Mutations in a minibinder against a Tae4 family amidase

The target is a Tae4 family T6SS effector amidase from the Vibrio harveyi group, possibly a single domain: MTIQLSTLIANYPTQSKEQLFSELKGEWPSLINEDNYNNTCAIRLSIALLKSGIKIPAQYREAISGENDNLIIKVKTMSDFLTDTLGAPFWGMSKQPGQTLDLATTVPGPGILAYHVKWKNATGHFDLWDGQRFIGTGNSEHVKEGYELTLWQLN

The starting binder has 68 residues: SLEDMQAFLSALAELVKTSSPEEVTEELVEEFYEFLKNAGGWMSRKNFEKYIDRLFNDPEKKKSFLSA

Predicted structure:
Amino acid sequence: MTIQLSTLIANYPTQSKEQLFSELKGEWPSLINEDNYNNTCAIRLSIALLKSGIKIPAQYREAISGENDNLIIKVKTMSDFLTDTLGAPFWGMSKQPGQTLDLATTVPGPGILAYHVKWKNATGHFDLWDGQRFIGTGNSEHVKEGYELTLWQLN
Amino acid sequence: SLEDMQAFLSALAELVKTSSPEEVTEELVEEFYEFLKNAGGWMSRKNFEKYIDRLFNDPEKKKSFLSA
């Protein structure tokens, strides 16, 4: 299955969490203040994938009934889905937390760029990467704190 | 390590600046692949070969890589 990065970028939601959850309707607005829904990157990427014609099988669904019950919520589940759909990441790199990188030079190309952290309440974050910057909520300060980068390269 | 990754990228930039595609032998690709791995990066060997090919043969990728 081939995914065009330009299509994903066009379909990637960038509005606030509050506006996004209101637009999803159903039970989503009631989740705005729930801690388990603070990291929206998997939800946003799910929407971009679905709008780009990529289906998300029921095995990846995570506990919302009703409208938009086919979105992936957890970073790990999305990472598993991307691996199953796109194959292993094109590239990855280990680093020490606290080290700053020039991402435009270091990352070999555009695509879906993930950074992983060892915090008790978070495992990582990913976003679309156009070769120069994150499209969504990616944050260079959080990348600095990561111990690993991975890239699913897209064209 | 960051220091090792910067060394890898600098050496790769020098290779791209100073060599034609014909001068990039399988042995040289293997040497740079081991350098990437020792620096803490990873790719499949096939993906690394694609990455190297783009750096030499895609003018926009080459220009972007060398200007950083």

The site comprises the target's F90–K95 strand, a stretch from Q99 to P110 that includes a short helix, and nearby residues such as Q132, T150 and Q153. The binder's G40–M43 loop lies along the strand, with helices 1, 3 and 4 adding contacts around it. All structures and binding effects described here are computed, not measured. Each variant is built on the current lead, initially the starting binder, and compared with it.

Variant 1. L9K and W42F alter a leucine resting on target T106 and a tryptophan lying across target P89, W91, G92 and T150. Predicted affinity falls, and no reliable binding mode emerges. Either the added charge or the smaller ring could be responsible.

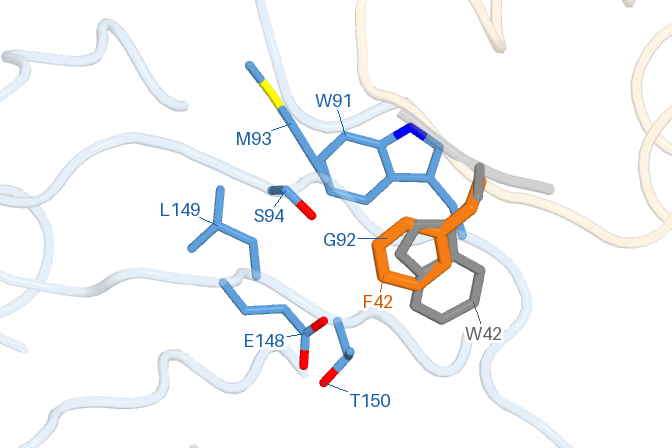
W42F beside the target's W91–S94 and E148–T150, with the old side chain gray, the new one orange and target residues blue. These views use one predicted model apiece and draw its polar contacts as dashes; the discussion ignores those that don't recur across predictions.

Variant 2. N47D and K61E replace an asparagine against target F90 and a lysine hydrogen-bonded to the backbone of target P108. The pair underperforms in silico, leaving the pose uncertain. Carboxylates may suit neither an aromatic face nor a backbone carbonyl, but the two effects cannot be separated.

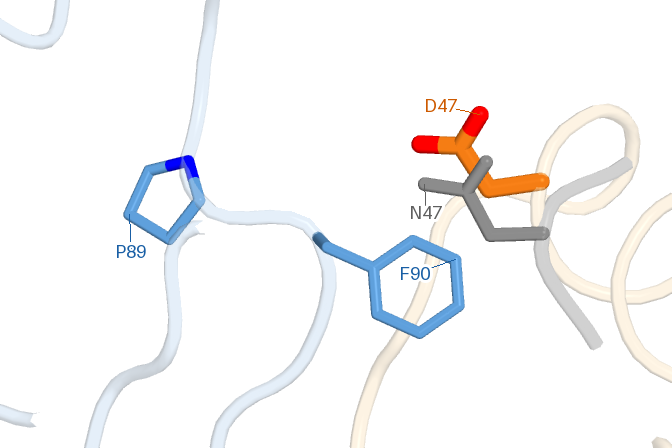
N47D next to target P89 and F90.

Variant 3. N47T changes only the residue against target F90. Predicted binding is weaker, with no dependable pose. Since the aspartate variant also loses ground, this spot may need asparagine's neutral amide.

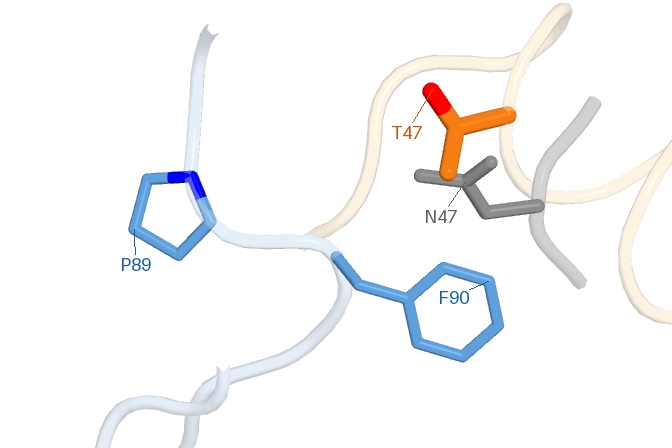
N47T with the target's P89 and F90.

Variant 4. R54Q and K61F replace an arginine that grazes target Q153 and N155 and the lysine bonded to target P108. Predicted affinity rises, and this becomes the current lead. Q54 hydrogen-bonds to target Q153, and F61 lies against Q153 and N155, although binder G40 loses its backbone bond to target S94. Neutral side chains may fit these amides better than long cations do, but neither mutation can take sole credit.

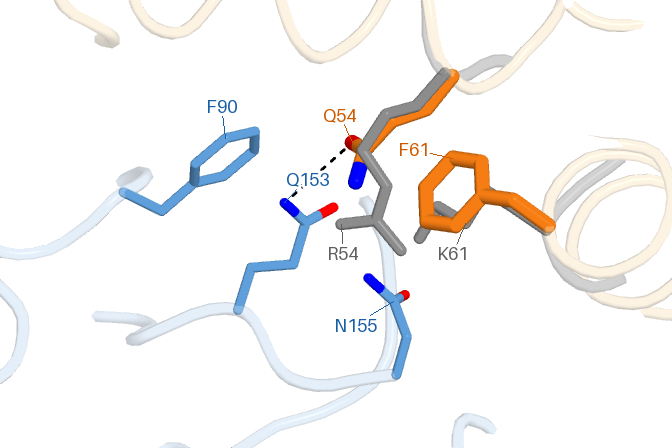
R54Q and K61F near target F90, Q153 and N155, with the old binder laid onto the new pose.

Variant 5. F65H alters a helix 4 residue that only brushes target P108. The mutation is predicted to destabilize the complex, and the binder's placement becomes unclear. So slight a contact does not explain the loss.

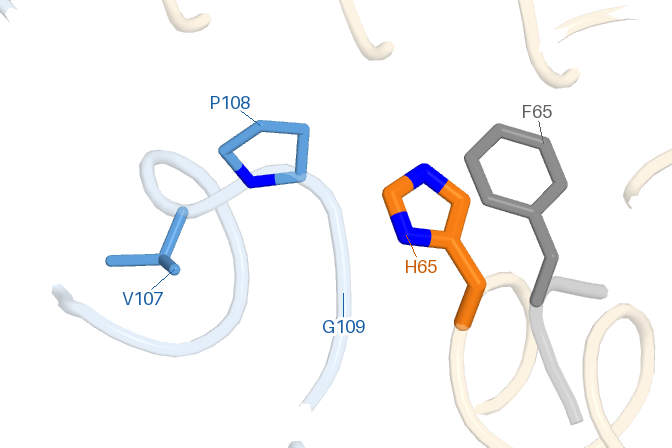
F65H beside target V107, P108 and G109.

Variant 6. W42T replaces the ring now covering target G92 and M93, at a residue whose backbone bonds to G92. Predicted affinity falls sharply, and no convincing pose remains. Glycine leaves an open patch on the strand, which threonine is probably too small to cover.

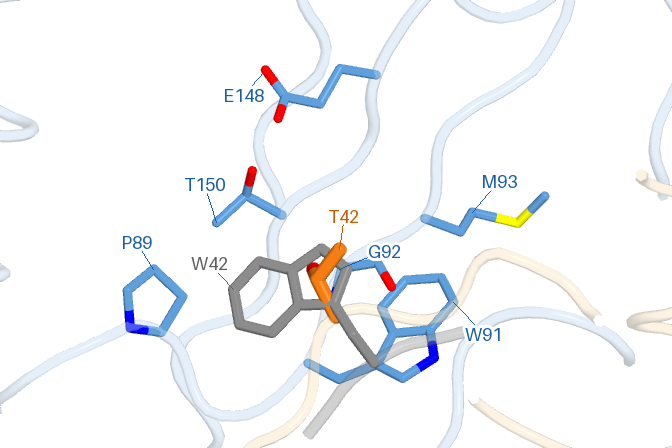
W42T among target P89, W91–M93, E148 and T150.

Variant 7. L9Y and Y51F change a leucine against target T106 and P108, and a tyrosine that contacts target F90 and P108 and hydrogen-bonds to the P108 backbone. Predicted binding is much weaker, without a reliable pose. Crowding at position 9 and loss of the hydroxyl at 51 are both plausible causes.

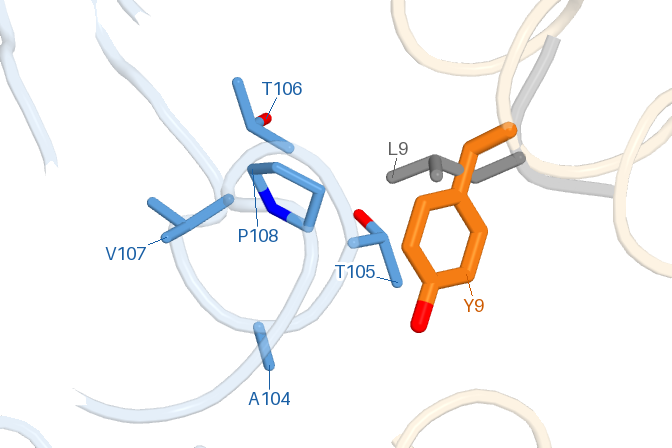
L9Y alongside target residues A104 to P108.

Variant 8. F65L modifies the phenylalanine at the edge of target P108. It underperforms in silico. L65 makes no persistent target contact, and binder Y51 loses its bond to the P108 backbone, though binder M5 now reaches P108. The ring may help indirectly, by positioning its neighbours.

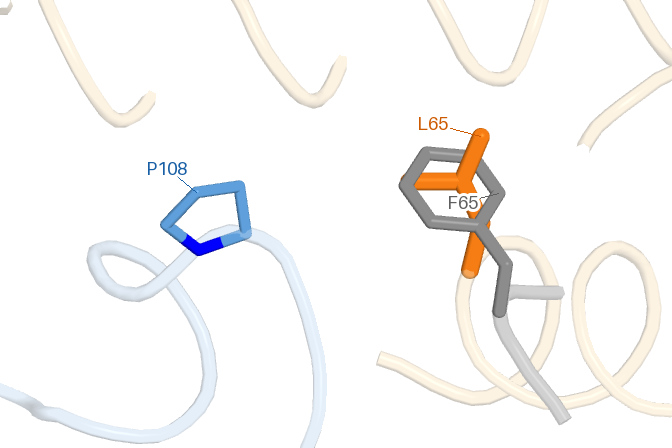
F65L near target P108.

Variant 9. L2S replaces a helix 1 leucine nestled against target M93, Q99 and L101. Predicted binding is stronger, and the mutation is carried forward. S2 still touches L101 and adds a hydrogen bond to target T106, while binder M5 leaves target M93 and binder Q6 loses a bond to target T105. A small polar residue may suit this partly polar rim.

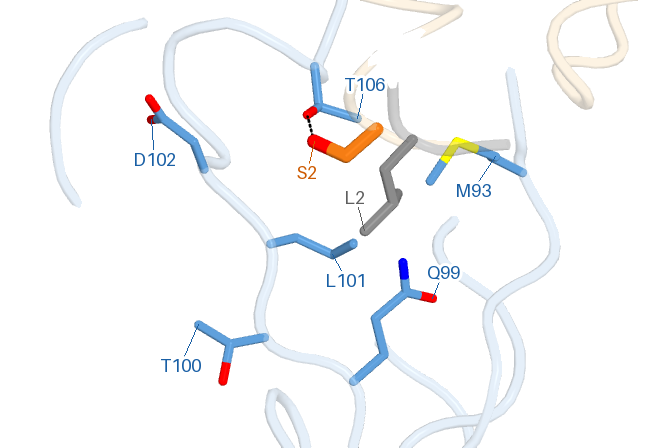
L2S with target M93, Q99–D102 and T106.

Variant 10. F65H returns on the current lead, where F65 still just skims target P108. Predicted affinity falls. H65 settles against target G109 and P110, but binder Y51 and Q54 lose their hydrogen bonds to target P108 and Q153. The new packing apparently does not make up for them.

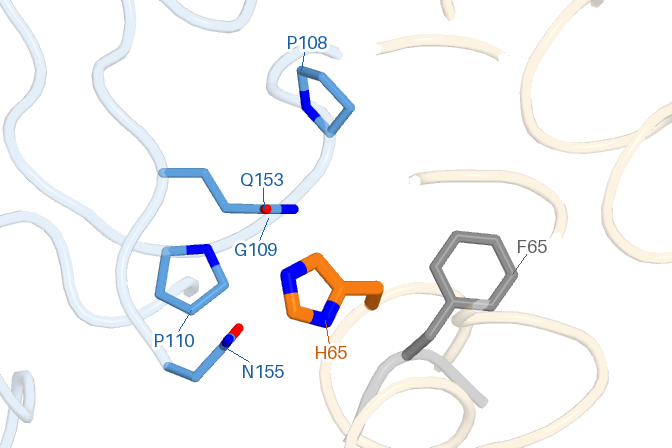
F65H near target P108–P110, Q153 and N155.

Variant 11. M5E and K50R change a methionine against target W91 and T106 and a lysine that grazes target F90. The variant underperforms badly in silico and has no settled pose. Burying a charge beside W91 is the likelier cause, although neither mutation is tested alone.

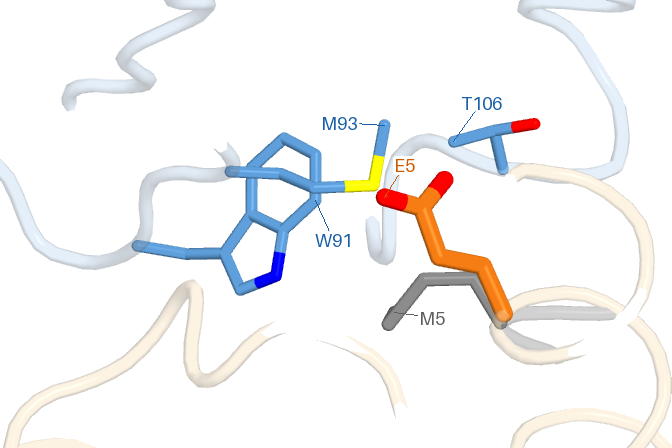
M5E by target W91, M93 and T106, with the variant laid onto the earlier design's pose.

Variant 12. W42F, alone this time, replaces the ring over target W91, G92 and T150. It is predicted to destabilize the complex. F42 keeps the backbone bond to G92 and touches target G92, M93, E148 and T150, and binder G40 regains its bond to target S94. However, binder S2 and M5 lose contact with target T106, and both M5 and position 42 leave W91. The smaller ring seems to preserve strand pairing while shifting helix 1.

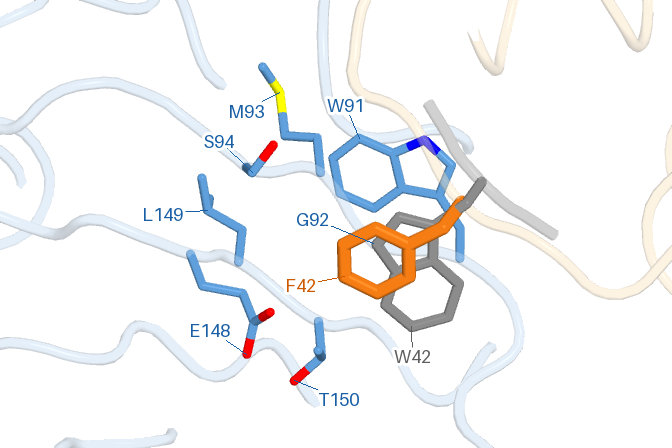
W42F against the target's W91–S94 and E148–T150.

Variant 13. W42V and M43L alter that same tryptophan and the methionine lying on target F90 and W91. Predicted affinity drops steeply, and the pose is unresolved. Valine probably leaves the strand uncovered, as threonine would, and the contribution of M43L is unknown.

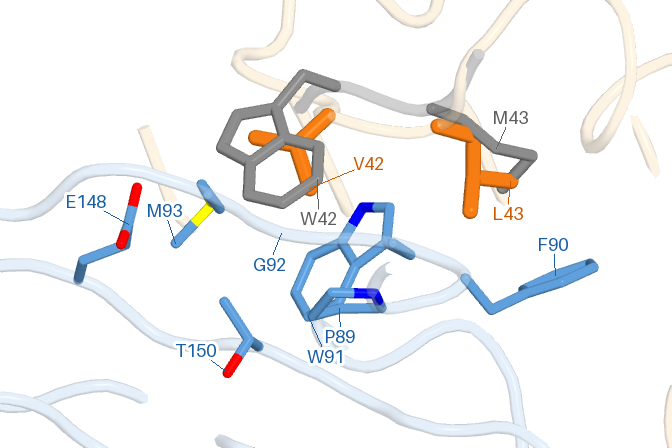
W42V and M43L near target P89–M93, E148 and T150, with the variant laid onto the earlier design's pose.

Variant 14. S2L and L9F replace the serine touching target L101 and bonded to T106, and the leucine against target T106 and P108. Predicted binding is far weaker, with no trustworthy pose. An earlier lead docks with L2, so the lost pose points to L9F, whose ring may be too bulky here.

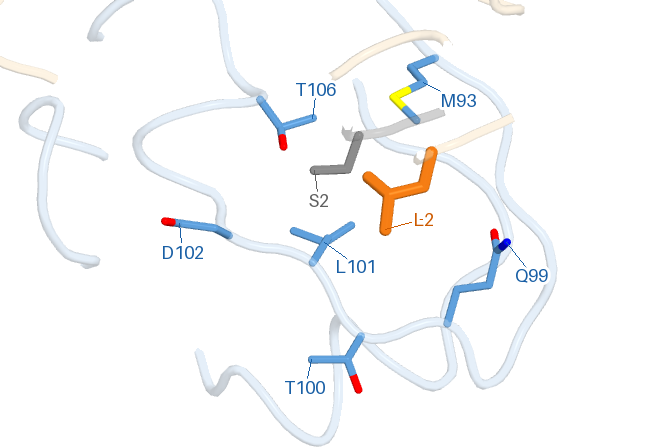
S2L with target M93, Q99–D102 and T106.

Variant 15. M43N changes only the methionine on target F90 and W91. The mutation is predicted to destabilize the complex severely, and no clear binding mode survives. A short polar amide is probably a poor substitute for a flexible hydrophobic chain against these rings.

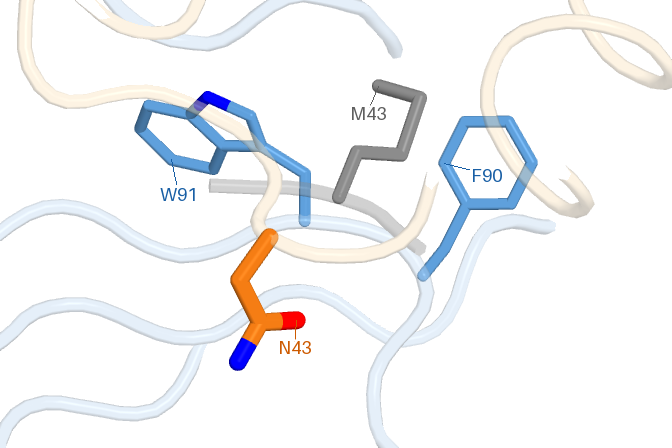
M43N beside target F90 and W91, with the variant laid onto the earlier design's pose.

Variant 16. L9P puts proline into helix 1, in place of the leucine contacting target T106 and P108. It outperforms the current lead by a wide margin in silico and takes its place. P9 rests on target T105, binder S2 moves its hydrogen bond from T106 to Q99, and binder M5 trades target W91 and T106 for M93 and Q99. Proline usually disrupts helices, but here its compact ring or a local bend may let helix 1 sit better.

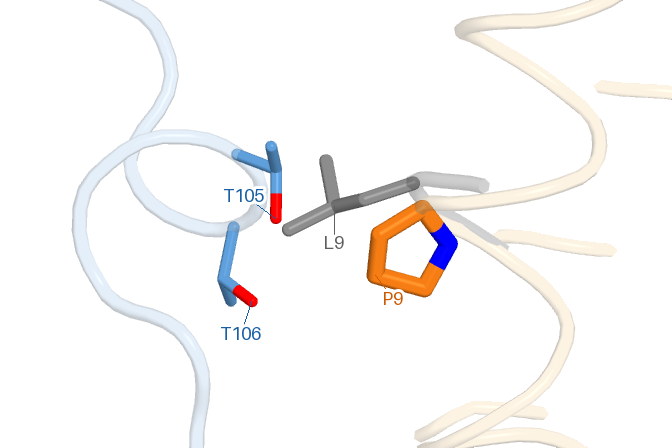
L9P near target T105 and T106, with the old binder laid onto the new pose.

Variant 17. F61E and F65Y change two helix 4 rings, now lying on target G109 and T105 respectively. Predicted affinity falls a long way. E61 finds no lasting contact, Y65 only grazes T105, and binder S64 and S67 lose their hydrogen bonds to target Q132. Helix 4 appears to loosen, though either mutation could be the cause.

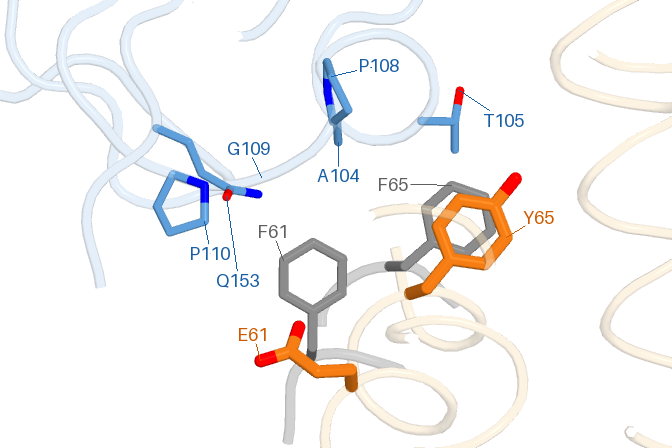
F61E and F65Y with target A104, T105, P108–P110 and Q153.

Variant 18. G41W adds a large side chain to a loop position that lightly touches target W91, G92 and M93. Predicted binding is much weaker. W41 contacts target W91, M93 and P108, and binder M43 also reaches P108, but binder S2 and M5 leave target Q99 and M5 leaves L101. The ring probably displaces helix 1.

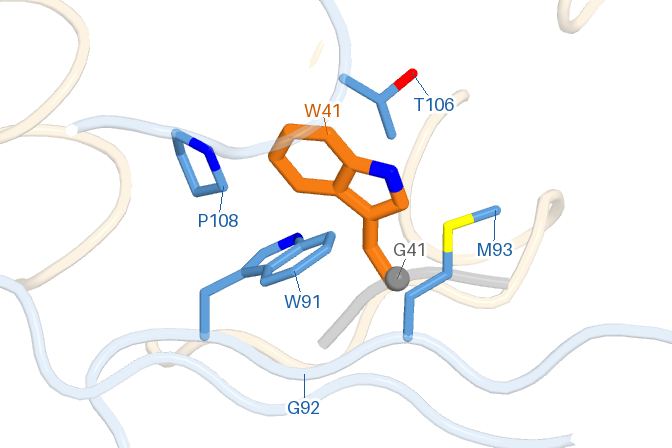
G41W among target W91–M93, T106 and P108.

Variant 19. Y51R and Q54I replace the tyrosine against target F90 and P108 and the glutamine bonded to target Q153. The pair underperforms heavily in silico, with no credible pose. Arginine brings charge to a nonpolar patch and isoleucine cannot make the side-chain hydrogen bond, so both may contribute.

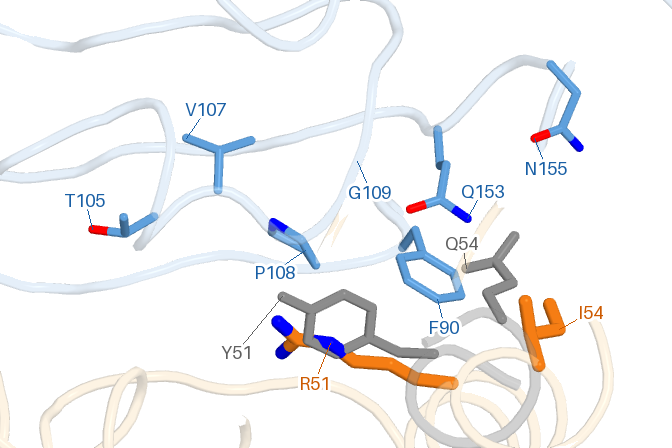
Y51R and Q54I near target F90, T105, V107–G109, Q153 and N155.

The best design is variant 16, which carries L2S, L9P, R54Q and K61F. It has a confidently modelled interface and far stronger predicted binding than the starting binder: SSEDMQAFPSALAELVKTSSPEEVTEELVEEFYEFLKNAGGWMSRKNFEKYIDQLFNDPEFKKSFLSA

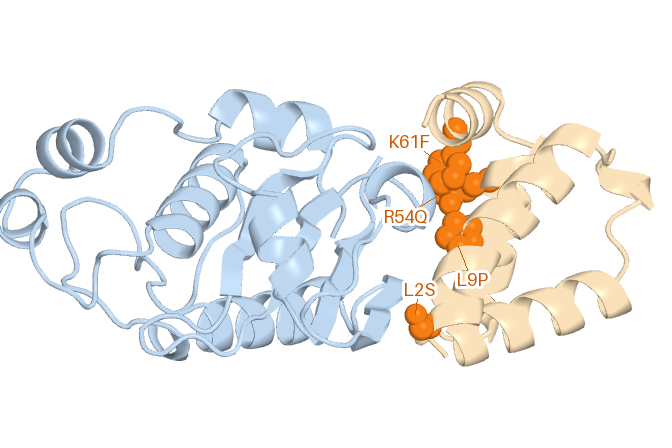
The final complex, with the target pale blue, the binder pale orange and side chains that differ from the start as orange spheres.

The predictions favor a binder anchored on the target's F90–S94 strand, with backbone hydrogen bonds from binder G40 and W42 to target S94 and G92. They prefer tryptophan at 42 to cover the strand, methionine at 43 against target F90 and W91, and glycine at 41 to leave room. Binder N47 contacts target F90 and bonds to its backbone, while Y51 spans target F90 and P108.

Around this core, they favor a small polar residue at 2 for target Q99, methionine at 5 for M93 and L101, and proline at 9 for T105. Glutamine at 54 bonds to target Q153, phenylalanines at 61 and 65 cover G109 and T105, and serines at 64 and 67 bond to Q132. The support for positions 5, 51, 54 and 61 comes only from paired mutations.

The models argue against smaller residues at 42, a polar one at 43, bulk at 41 or 9, and replacing N47 or F65. Acidic residues at 5, 47 and 61 also look unfavorable, though each appears only alongside another mutation. An added contact is not enough if it unseats helix 1 or costs existing hydrogen bonds.